The target was a histidine phosphatase family protein from Floccifex, possibly represented here by a single domain, and the binder was a 69-residue miniprotein.

Target sequence: MRAYIVRHGQTLFNVKKIIQGWCDSPLTKTGIQQAIEAGKKLENVDFEWAYSSTSERAVDTMNLILKNRNVNTSHRKGLKEINFGMIDGESERVIFQTLKIDRNNVPDYGGESPAMALARFQKELLKISEKHSGNVLIVCHGGIMANLMRKYAPDVMEKVGHPIPNGSIFVFDIDTDFQYIDKM

Starting binder sequence: MSTHDARPGLAITAEEIAAMPEGAEVEAPDADYDDPVTLRVLRITPDFYHFRLDAPDGDIEYFRIQRPR

Here is the predicted structure of the unmutated complex.
């Protein structure tokens, strides 16, 4: 399949610099506009199916992208952000700057390691790829996208930098392998 | 392989879905699970059927499928 992978629009916790794994917050006005702009970039792509994370921020972003389009959709738990466990809802500044925990190699804190989260995400993408040969929309999260990019497109990930901007679109060809194609 | 299933990997046809009213519930095989999933029709709009899927592992999925003509 050709996967168009989108990071959800800006949320309240993105603005507040709060760690947002499996906890959630609403899209901001900026986040809504970012989803609308992603929809414009994707308006001429014929999607066979669209998938989002089960997190409301990803669902809402997908619905805005697909506004007035007749596209079949599914919500998949396997597309969720890294489970940050006990640090979910904590200050990014406290965790990553004051305590100097490596943003790229966070301990699992009762959730997921980066490796566990990437394996879960890849497994879900491979399940989806078995069901589709055409274009597929995937709406998910910045941390899990960065993990995928570090493995399969490290030069692109280094140039983009962390955090991946909200509303960013990365294109992959996925079958048994993960091939980076483009950034839109 | 042609997808005669209304959703790839879910063993239910578009004809079977078209016969389901709002609130209808059926069990169907799904390629992602060893045991059947439970499907419930939540809402029928002019353009879509809206479903809740209850997986055997306790996960819940919401999905929509275009209505035939």
């Amino acid at each position: 399949m050709r996967a168009y992978i989108v990071r959800h629009g800006q949320t309240l916790f993105n603005v507040k610099k709060i760690i947002q794994g499996w906890c959630d917050s609403p899209l901001t006005k900026t986040g809504i506009q970012q989803a609308i702009e992603a929809g414009k970039k994707l308006e001429n792509v014929d999607f066979e199916w669209a998938y989002s994370s089960t997190s409301e921020r990803a669902v809402d972003t997908m619905n805005l992208i697909l506004k007035n389009r007749n596209v079949n959709t599914s919500h998949r738990k396997g597309l969720k952000e890294i489970n940050f466990g006990m640090i979910d809802g904590e200050s990014e500044r406290v965790i990553f700057q004051t305590l100097k925990i490596d943003r790229n190699n966070v301990p699992d804190y009762g959730g997921e390691s980066p490796a566990m989260a990437l394996a879960r995400f890849q497994k879900e993408l491979l399940k989806i790829s078995e069901k589709h040969s055409g274009n597929v929309l995937i709406v998910c999260h910045g941390g899990i996208m960065a993990n995928l990019m570090r493995k399969y497109a490290p030069d692109v990930m280094e140039k983009v930098g962390h955090p991946i901007p909200n509303g960013s679109i990365f294109v992959f060809d996925i079958d048994t392998d993960f091939q980076y194609i483009d950034k839109m | 392989m042609s997808t005669h299933d209304a959703r790839p990997g879910l063993a239910i046809t578009a004809e079977e879905i078209a016969a389901m009213p709002e609130g209808a519930e059926v069990e169907a095989p799904d390629a992602d699970y060893d045991d059947p999933v439970t499907l419930r029709v939540l809402r029928i709009t002019p353009d879509f059927y809206h479903f809740r899927l209850d997986a055997p592992d306790g996960d819940i999925e919401y999905f929509r499928i275009q209505r035939p003509r």

The structures and the outcomes below were all computed, with the effect of each swap inferred from how a structure prediction model judged the interface; nothing was measured.

The modelled site on the target combined an exposed strand, T73 to R76, with the loop before it, R69 to N72. Beside these lay W49, and K77, K127 and K131 added positive charge to that of R69 and R76. The binder met this surface mainly through its fourth strand. There, E61 formed a salt bridge with the target's R76 and a hydrogen bond to S74, while Y62 and R64 paired backbone to backbone with H75 and T73. The side chain of R64 also hydrogen-bonded to the backbone of V71. F63 lay against S74, I65 sat against W49 and N72, and Q66 reached N70 and N72. Elsewhere on the binder, F48 covered N70, R7 and P8 leaned on W49, and D32 formed salt bridges with R76 and K131. Each variant below was built on the incumbent, the best design up to that point.

The first variant carried V41L, a swap on the binder's second strand. Predicted affinity rose, and L41 was carried forward. Neither the valine nor the leucine had a steady contact with the target, so the interface did not explain the gain. Leucine is slightly larger and still nonpolar, so an indirect effect within the binder was possible, but the contacts could not confirm one.

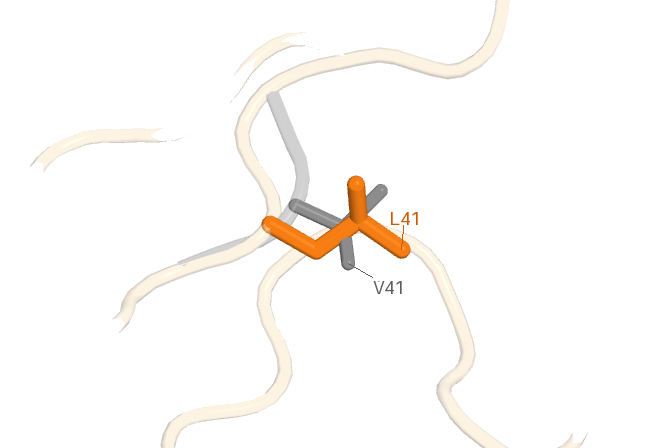
V41L on the binder's second strand, with the old side chain in gray and the new one in orange; no target residue was close enough to be drawn. The close-ups each come from a single predicted structure, whose polar contacts are dashed; the text follows the consensus of the predictions, so the two can differ.

R64Q came next, in the middle of the binder's fourth strand. The swap was predicted to be strongly harmful, and R64 was kept. In the incumbent, the arginine side chain hydrogen-bonded to the backbone of the target's V71, while the residue also paired with T73 through its backbone and rested against it. Q64 kept both contacts with T73 but lost the one to V71. Glutamine is polar but shorter and uncharged, and the likely cost was that lost side-chain hydrogen bond.

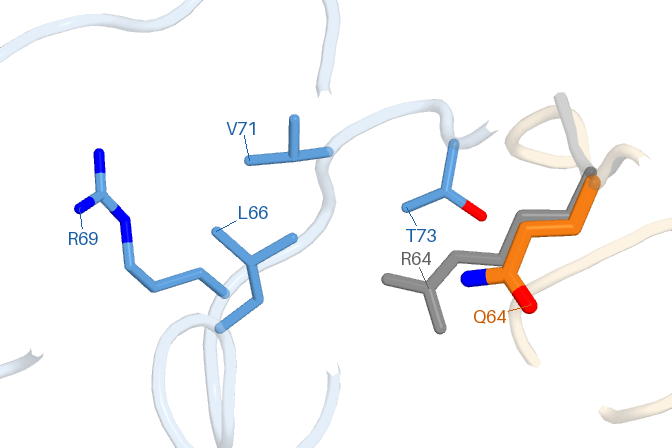
R64Q beside the target's L66, R69, V71 and T73.

Another variant combined two swaps on the same strand, E61A and R64F. Its modelled interface deteriorated, and neither swap was kept. E61 had bridged to the target's R76 and hydrogen-bonded to S74; A61 only touched S74. F64 gave up the contacts with V71 and T73 and lay instead against N70 and N72, with a backbone hydrogen bond to N72. The whole binder also shifted. D59 and D32 picked up contacts with R76, K77 and K127, while P8 and F48 lost theirs with W49, K131 and N70. The loss of the acid's charge probably contributed, but the two swaps were never separated, so neither could be blamed alone.

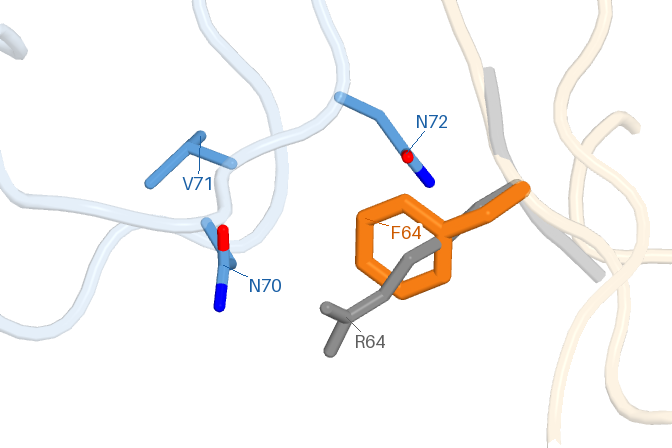
R64F near the target's N70, V71 and N72, with the old binder laid onto the new pose.

Q66L changed the residue near the end of the fourth strand. It was computed to be unfavorable, and Q66 stayed. The listed contacts were the same before and after: the side chain rested on the target's N70, and the backbone hydrogen-bonded to N72. What changed was the character of the side chain, from polar to greasy. Leucine cannot form side-chain hydrogen bonds, which may have suited it less to a neighborhood of asparagines, though the contacts alone did not show why the variant fell behind.

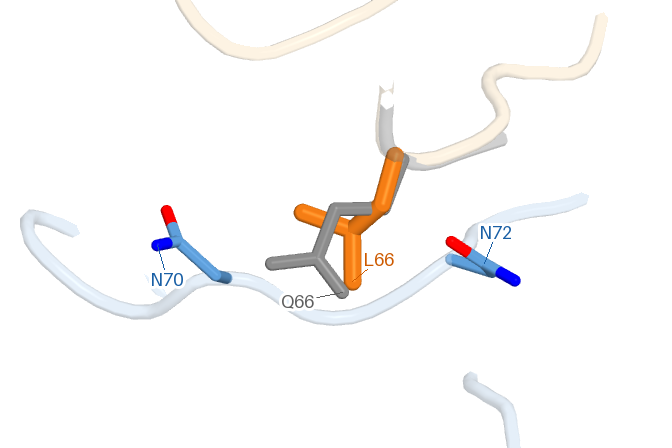
Q66L beside the target's N70 and N72.

E61L then tested the acidic position by itself. Predicted affinity fell sharply, and the incumbent was unchanged. The glutamate had held the target's R76 by a salt bridge and S74 by a hydrogen bond. With leucine there, the model could no longer settle on a credible placement for the binder, so no new contacts could be read. Leucine is similar in bulk but has no charge, which suggested that the negative charge facing R76 mattered more than filling the space.

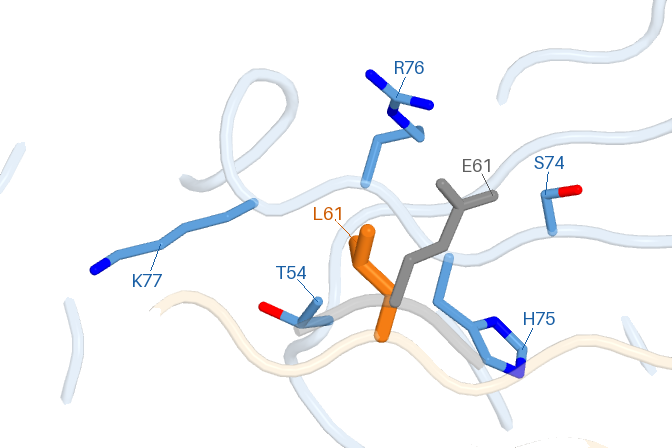
E61L near the target's T54, S74, H75, R76 and K77.

I65Q placed a polar side chain at a position that had been nonpolar. The swap was predicted to be very harmful, and I65 remained. The isoleucine had sat against the target's W49 and N72, giving the strand a greasy contact with the tryptophan. With Q65, the model again found no dependable way to place the binder. Glutamine is about as long but polar, and it was probably a poor replacement for a nonpolar side chain against an aromatic ring.

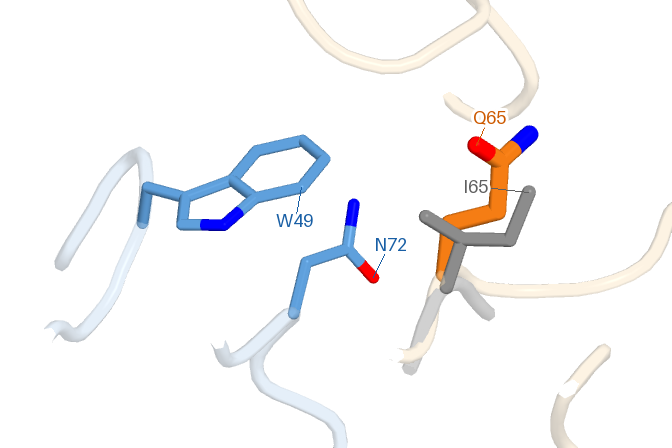
I65Q beside the target's W49 and N72.

F48I moved attention to the binder's third strand. The modelled interface deteriorated badly, and F48 was retained. The phenylalanine had covered the target's N70, whereas I48 made no steady contact at all. The damage spread to the neighboring strand, where R64 lost both its hydrogen bond to the V71 backbone and its side-chain contact with T73. New contacts from E61 to S74 and from Q66 to the V71 backbone did not make up for this, and D59 now sat near E124, another negative charge. Isoleucine is smaller than phenylalanine and lacks its flat ring, so it probably could not reach or cover the same loop.

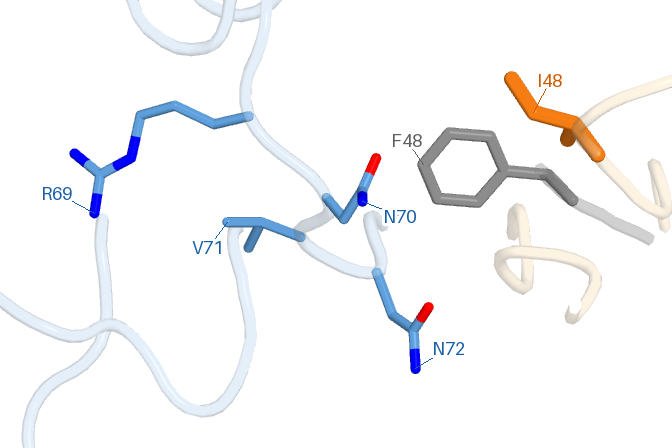
F48I near the target's R69, N70, V71 and N72.

I65V returned to the position facing W49 with a milder change. Predicted affinity still fell, though not as steeply as with glutamine, and I65 was kept. V65 touched the same two target residues, W49 and N72, as the isoleucine had. Valine is nonpolar but smaller, so a thinner contact with the tryptophan was the likeliest reason. Taken with I65Q, the result suggested that both greasiness and size counted here.

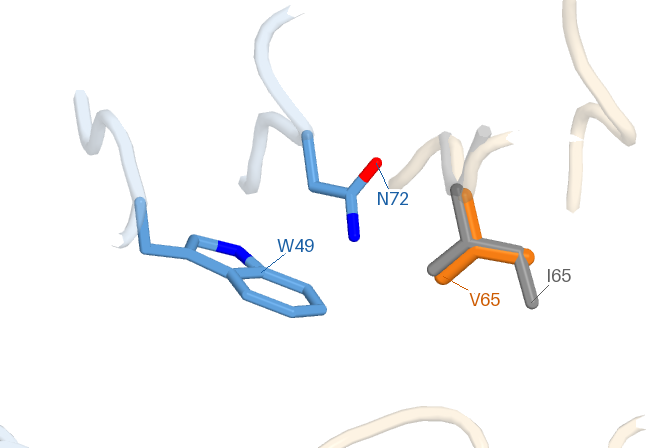
I65V beside the target's W49 and N72.

Q66E gave the end of the fourth strand a negative charge in place of a neutral amide. The swap was predicted to be harmful, and Q66 was retained. E66 lost the glutamine's contacts with the target's N70 and N72, and the binder settled into a shifted pose. In that pose D57 and D59 gained contacts around K77 and R76, but P8 left W49, F48 left N70 and E61 no longer rested against R76. Glutamate is close to glutamine in size, so the added charge probably caused the trouble. Since leucine had also done worse, a neutral but polar side chain looked like the better match.

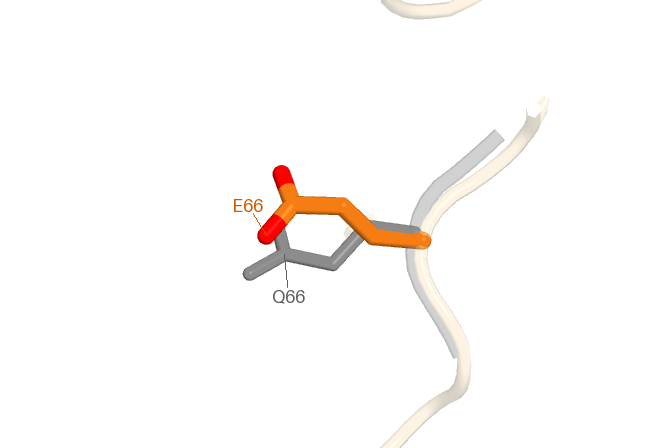
Q66E with the old binder laid onto the new pose; no target residue was close enough to be drawn.

E61R reversed the charge at the position facing the target's R76. It was computed to be severely unfavorable, and E61 was kept. The salt bridge to R76 and the hydrogen bond to S74 could not be traced in the variant, because the model gave no trustworthy placement. An arginine opposite an arginine would be expected to repel, and other positive charges lay close by on the target. This fitted with E61L, where removing the charge had already been very costly.

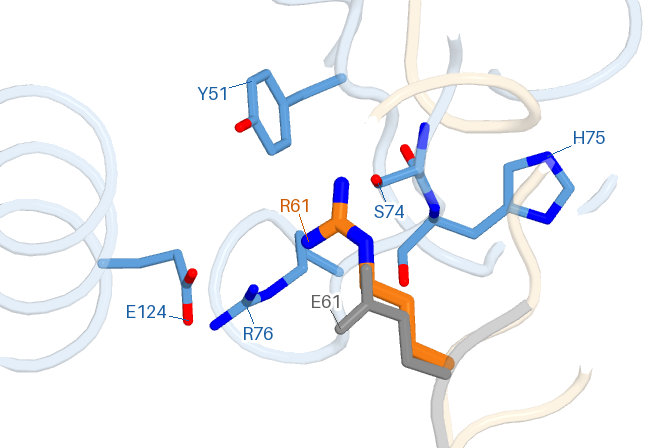
E61R laid onto the earlier design's pose, near the target's Y51, S74, H75, R76 and E124.

D59S altered a second acidic residue, at the start of the binder's fourth strand. The modelled interface deteriorated, and D59 stayed in place. The aspartate had made only a glancing contact with the target's K77, and S59 made no steady one. Serine is small and polar but uncharged, so the loss of a favorable charge near the lysine was a reasonable explanation, even though the original contact was slight.

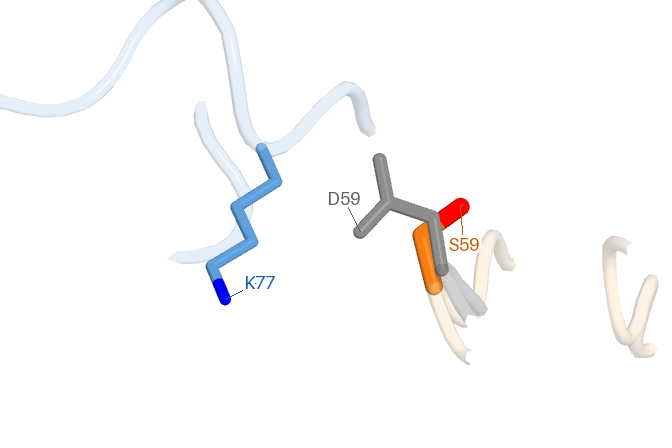
D59S beside the target's K77.

D59Y placed a large aromatic residue at the same position. Predicted affinity dropped steeply, and D59 again remained. The light contact with K77 was replaced by no credible placement of the binder at all. Tyrosine removes the negative charge, as serine had, and adds considerable bulk; that bulk may have been what made this swap more damaging than D59S.

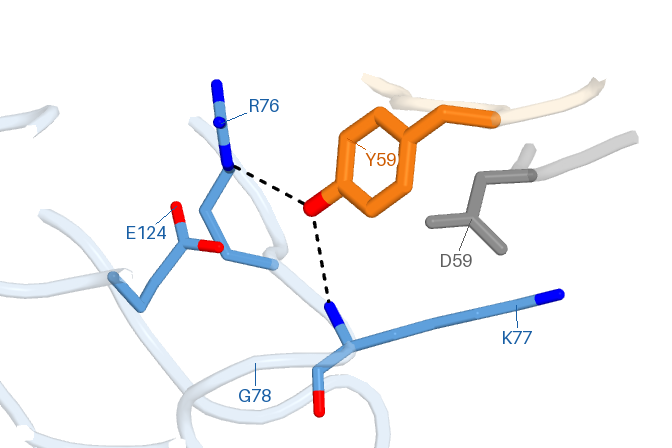
D59Y near the target's R76, K77, G78 and E124.

E61D kept the negative charge at position 61 but shortened the side chain. Predicted affinity rose, and D61 joined the incumbent. The aspartate preserved the salt bridge with the target's R76 and the hydrogen bond to S74, and its side chain added a hydrogen bond to the backbone of H75. Nearby, D59 came to rest against K77, while the paired backbone hydrogen bonds between Y62 and H75 were reduced to a single one. The shorter acid apparently fitted this stretch of strand better while keeping the charge that R76 called for.

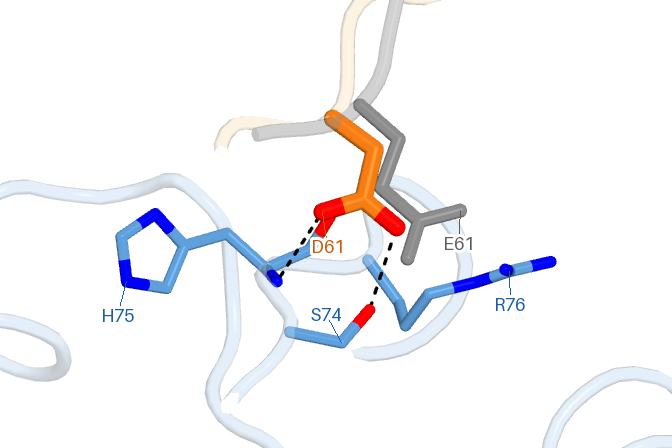
E61D beside the target's S74, H75 and R76.

The next variant joined M1Q, at the binder's first residue, with F48L on the third strand. The pair was predicted to be harmful, and neither swap was adopted. Position 1 had no steady contact with the target before or after. L48 still lay against N70, as the phenylalanine had. Leucine lacks the aromatic ring, which may have weakened that contact, but the swaps were made together and the share of each remained unknown.

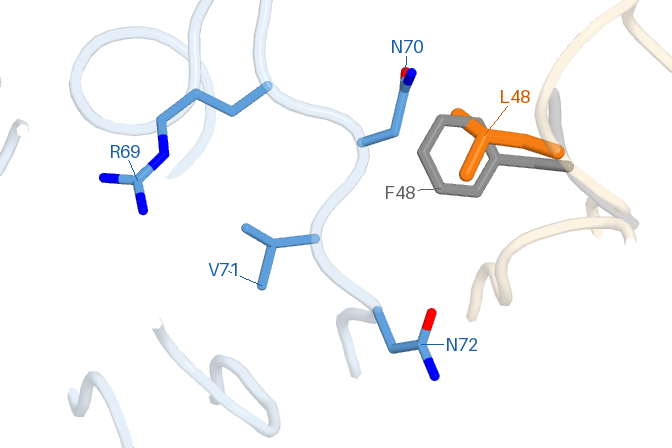
F48L, from the variant that also carried M1Q, near the target's R69, N70, V71 and N72.

D5E lengthened an acidic side chain in the loop near the binder's start. It was predicted to be harmless, leaving the modelled interface essentially unchanged, and the incumbent kept D5. Neither residue had a steady contact with the target. The swap preserved the charge at a place away from the interface, so a neutral result was unsurprising.

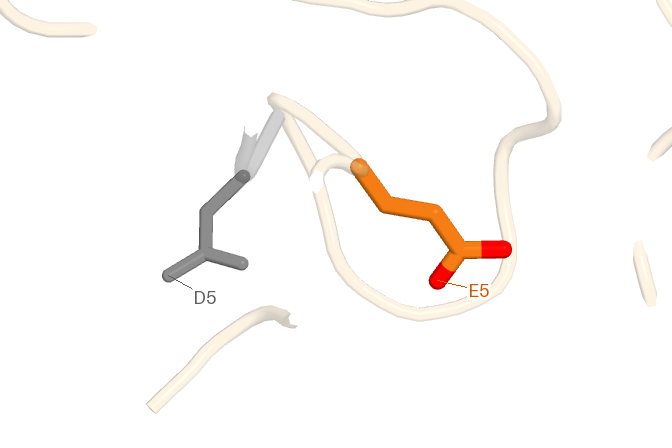
D5E in the binder's loop near its start; no target residue was close enough to be drawn.

A31S and D57N were then tried together, both in binder loops. The combination was predicted to be helpful, and both swaps were carried forward. S31 brushed against the target's K131, where the alanine had made no steady contact; position 57 had none before or after. The Y62 backbone hydrogen bond to H75 was no longer seen. A small polar group near the lysine may have helped, but the contacts were too slight to explain the gain, and the pair did not show which swap was responsible.

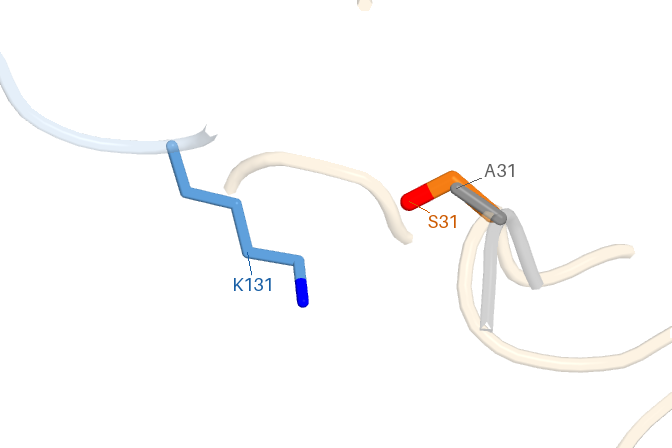
A31S, from the variant that also carried D57N, beside the target's K131.

R7M replaced a positively charged loop residue with a nonpolar one. Predicted affinity fell heavily, and R7 was kept. Both side chains rested against the target's W49, and the arginine had also sat near R76, a pairing of like charges. Removing that charge might have been expected to help, yet it did not. D61 lost its hydrogen bond to S74 in the variant, while Y62 regained a backbone hydrogen bond to H75. The contacts showed this disturbance but did not make clear why methionine caused it.

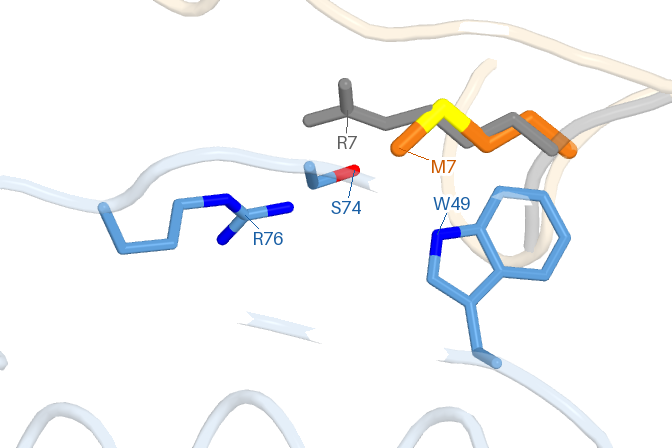
R7M near the target's W49, S74 and R76.

The best design overall was therefore the incumbent carrying V41L, E61D, A31S and D57N. Its predicted affinity was far above that of the starting binder, and the model placed its interface with confidence.

Final binder sequence: MSTHDARPGLAITAEEIAAMPEGAEVEAPDSDYDDPVTLRLLRITPDFYHFRLDAPNGDIDYFRIQRPR

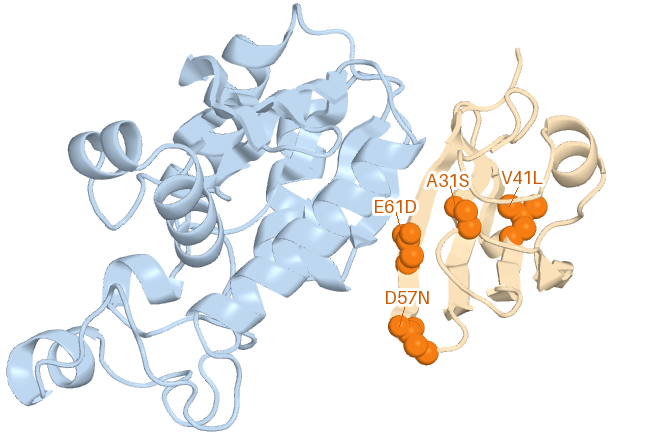
The whole final complex, with the target in pale blue, the binder in pale orange and the side chains that differed from the start shown as orange spheres.

Overall, the predictions favored a binder that laid its fourth strand along the target's T73 to R76 and matched each neighbor in kind. Position 61 needed a negative charge for R76, and the shorter aspartate was preferred to glutamate; leucine and arginine there were both very costly. Position 59 also favored an acid, near K77, over serine or a bulky tyrosine. At position 64, arginine was favored for its side-chain hydrogen bond to the V71 backbone, which glutamine did not keep. Position 65 called for a nonpolar side chain of isoleucine's size against W49, since valine fell short and glutamine did much worse. Position 66 favored glutamine, neutral and polar, over leucine or glutamate beside N70 and N72.

Away from that strand, position 48 favored phenylalanine over N70. Isoleucine was clearly poor there, while the evidence against leucine was clouded by M1Q. Arginine was preferred at position 7 beside W49, despite the nearby R76, for reasons the contacts left open. D32, with its salt bridges to R76 and K131, was never varied, so its importance was only presumed. The gains from V41L and from the A31S and D57N pair showed that swaps with little or no direct contact could still be predicted to help, though their causes remained uncertain. The changes to avoid were those that removed or reversed the negative charge facing R76, put a polar side chain against W49, or trimmed the side chains covering W49 and N70.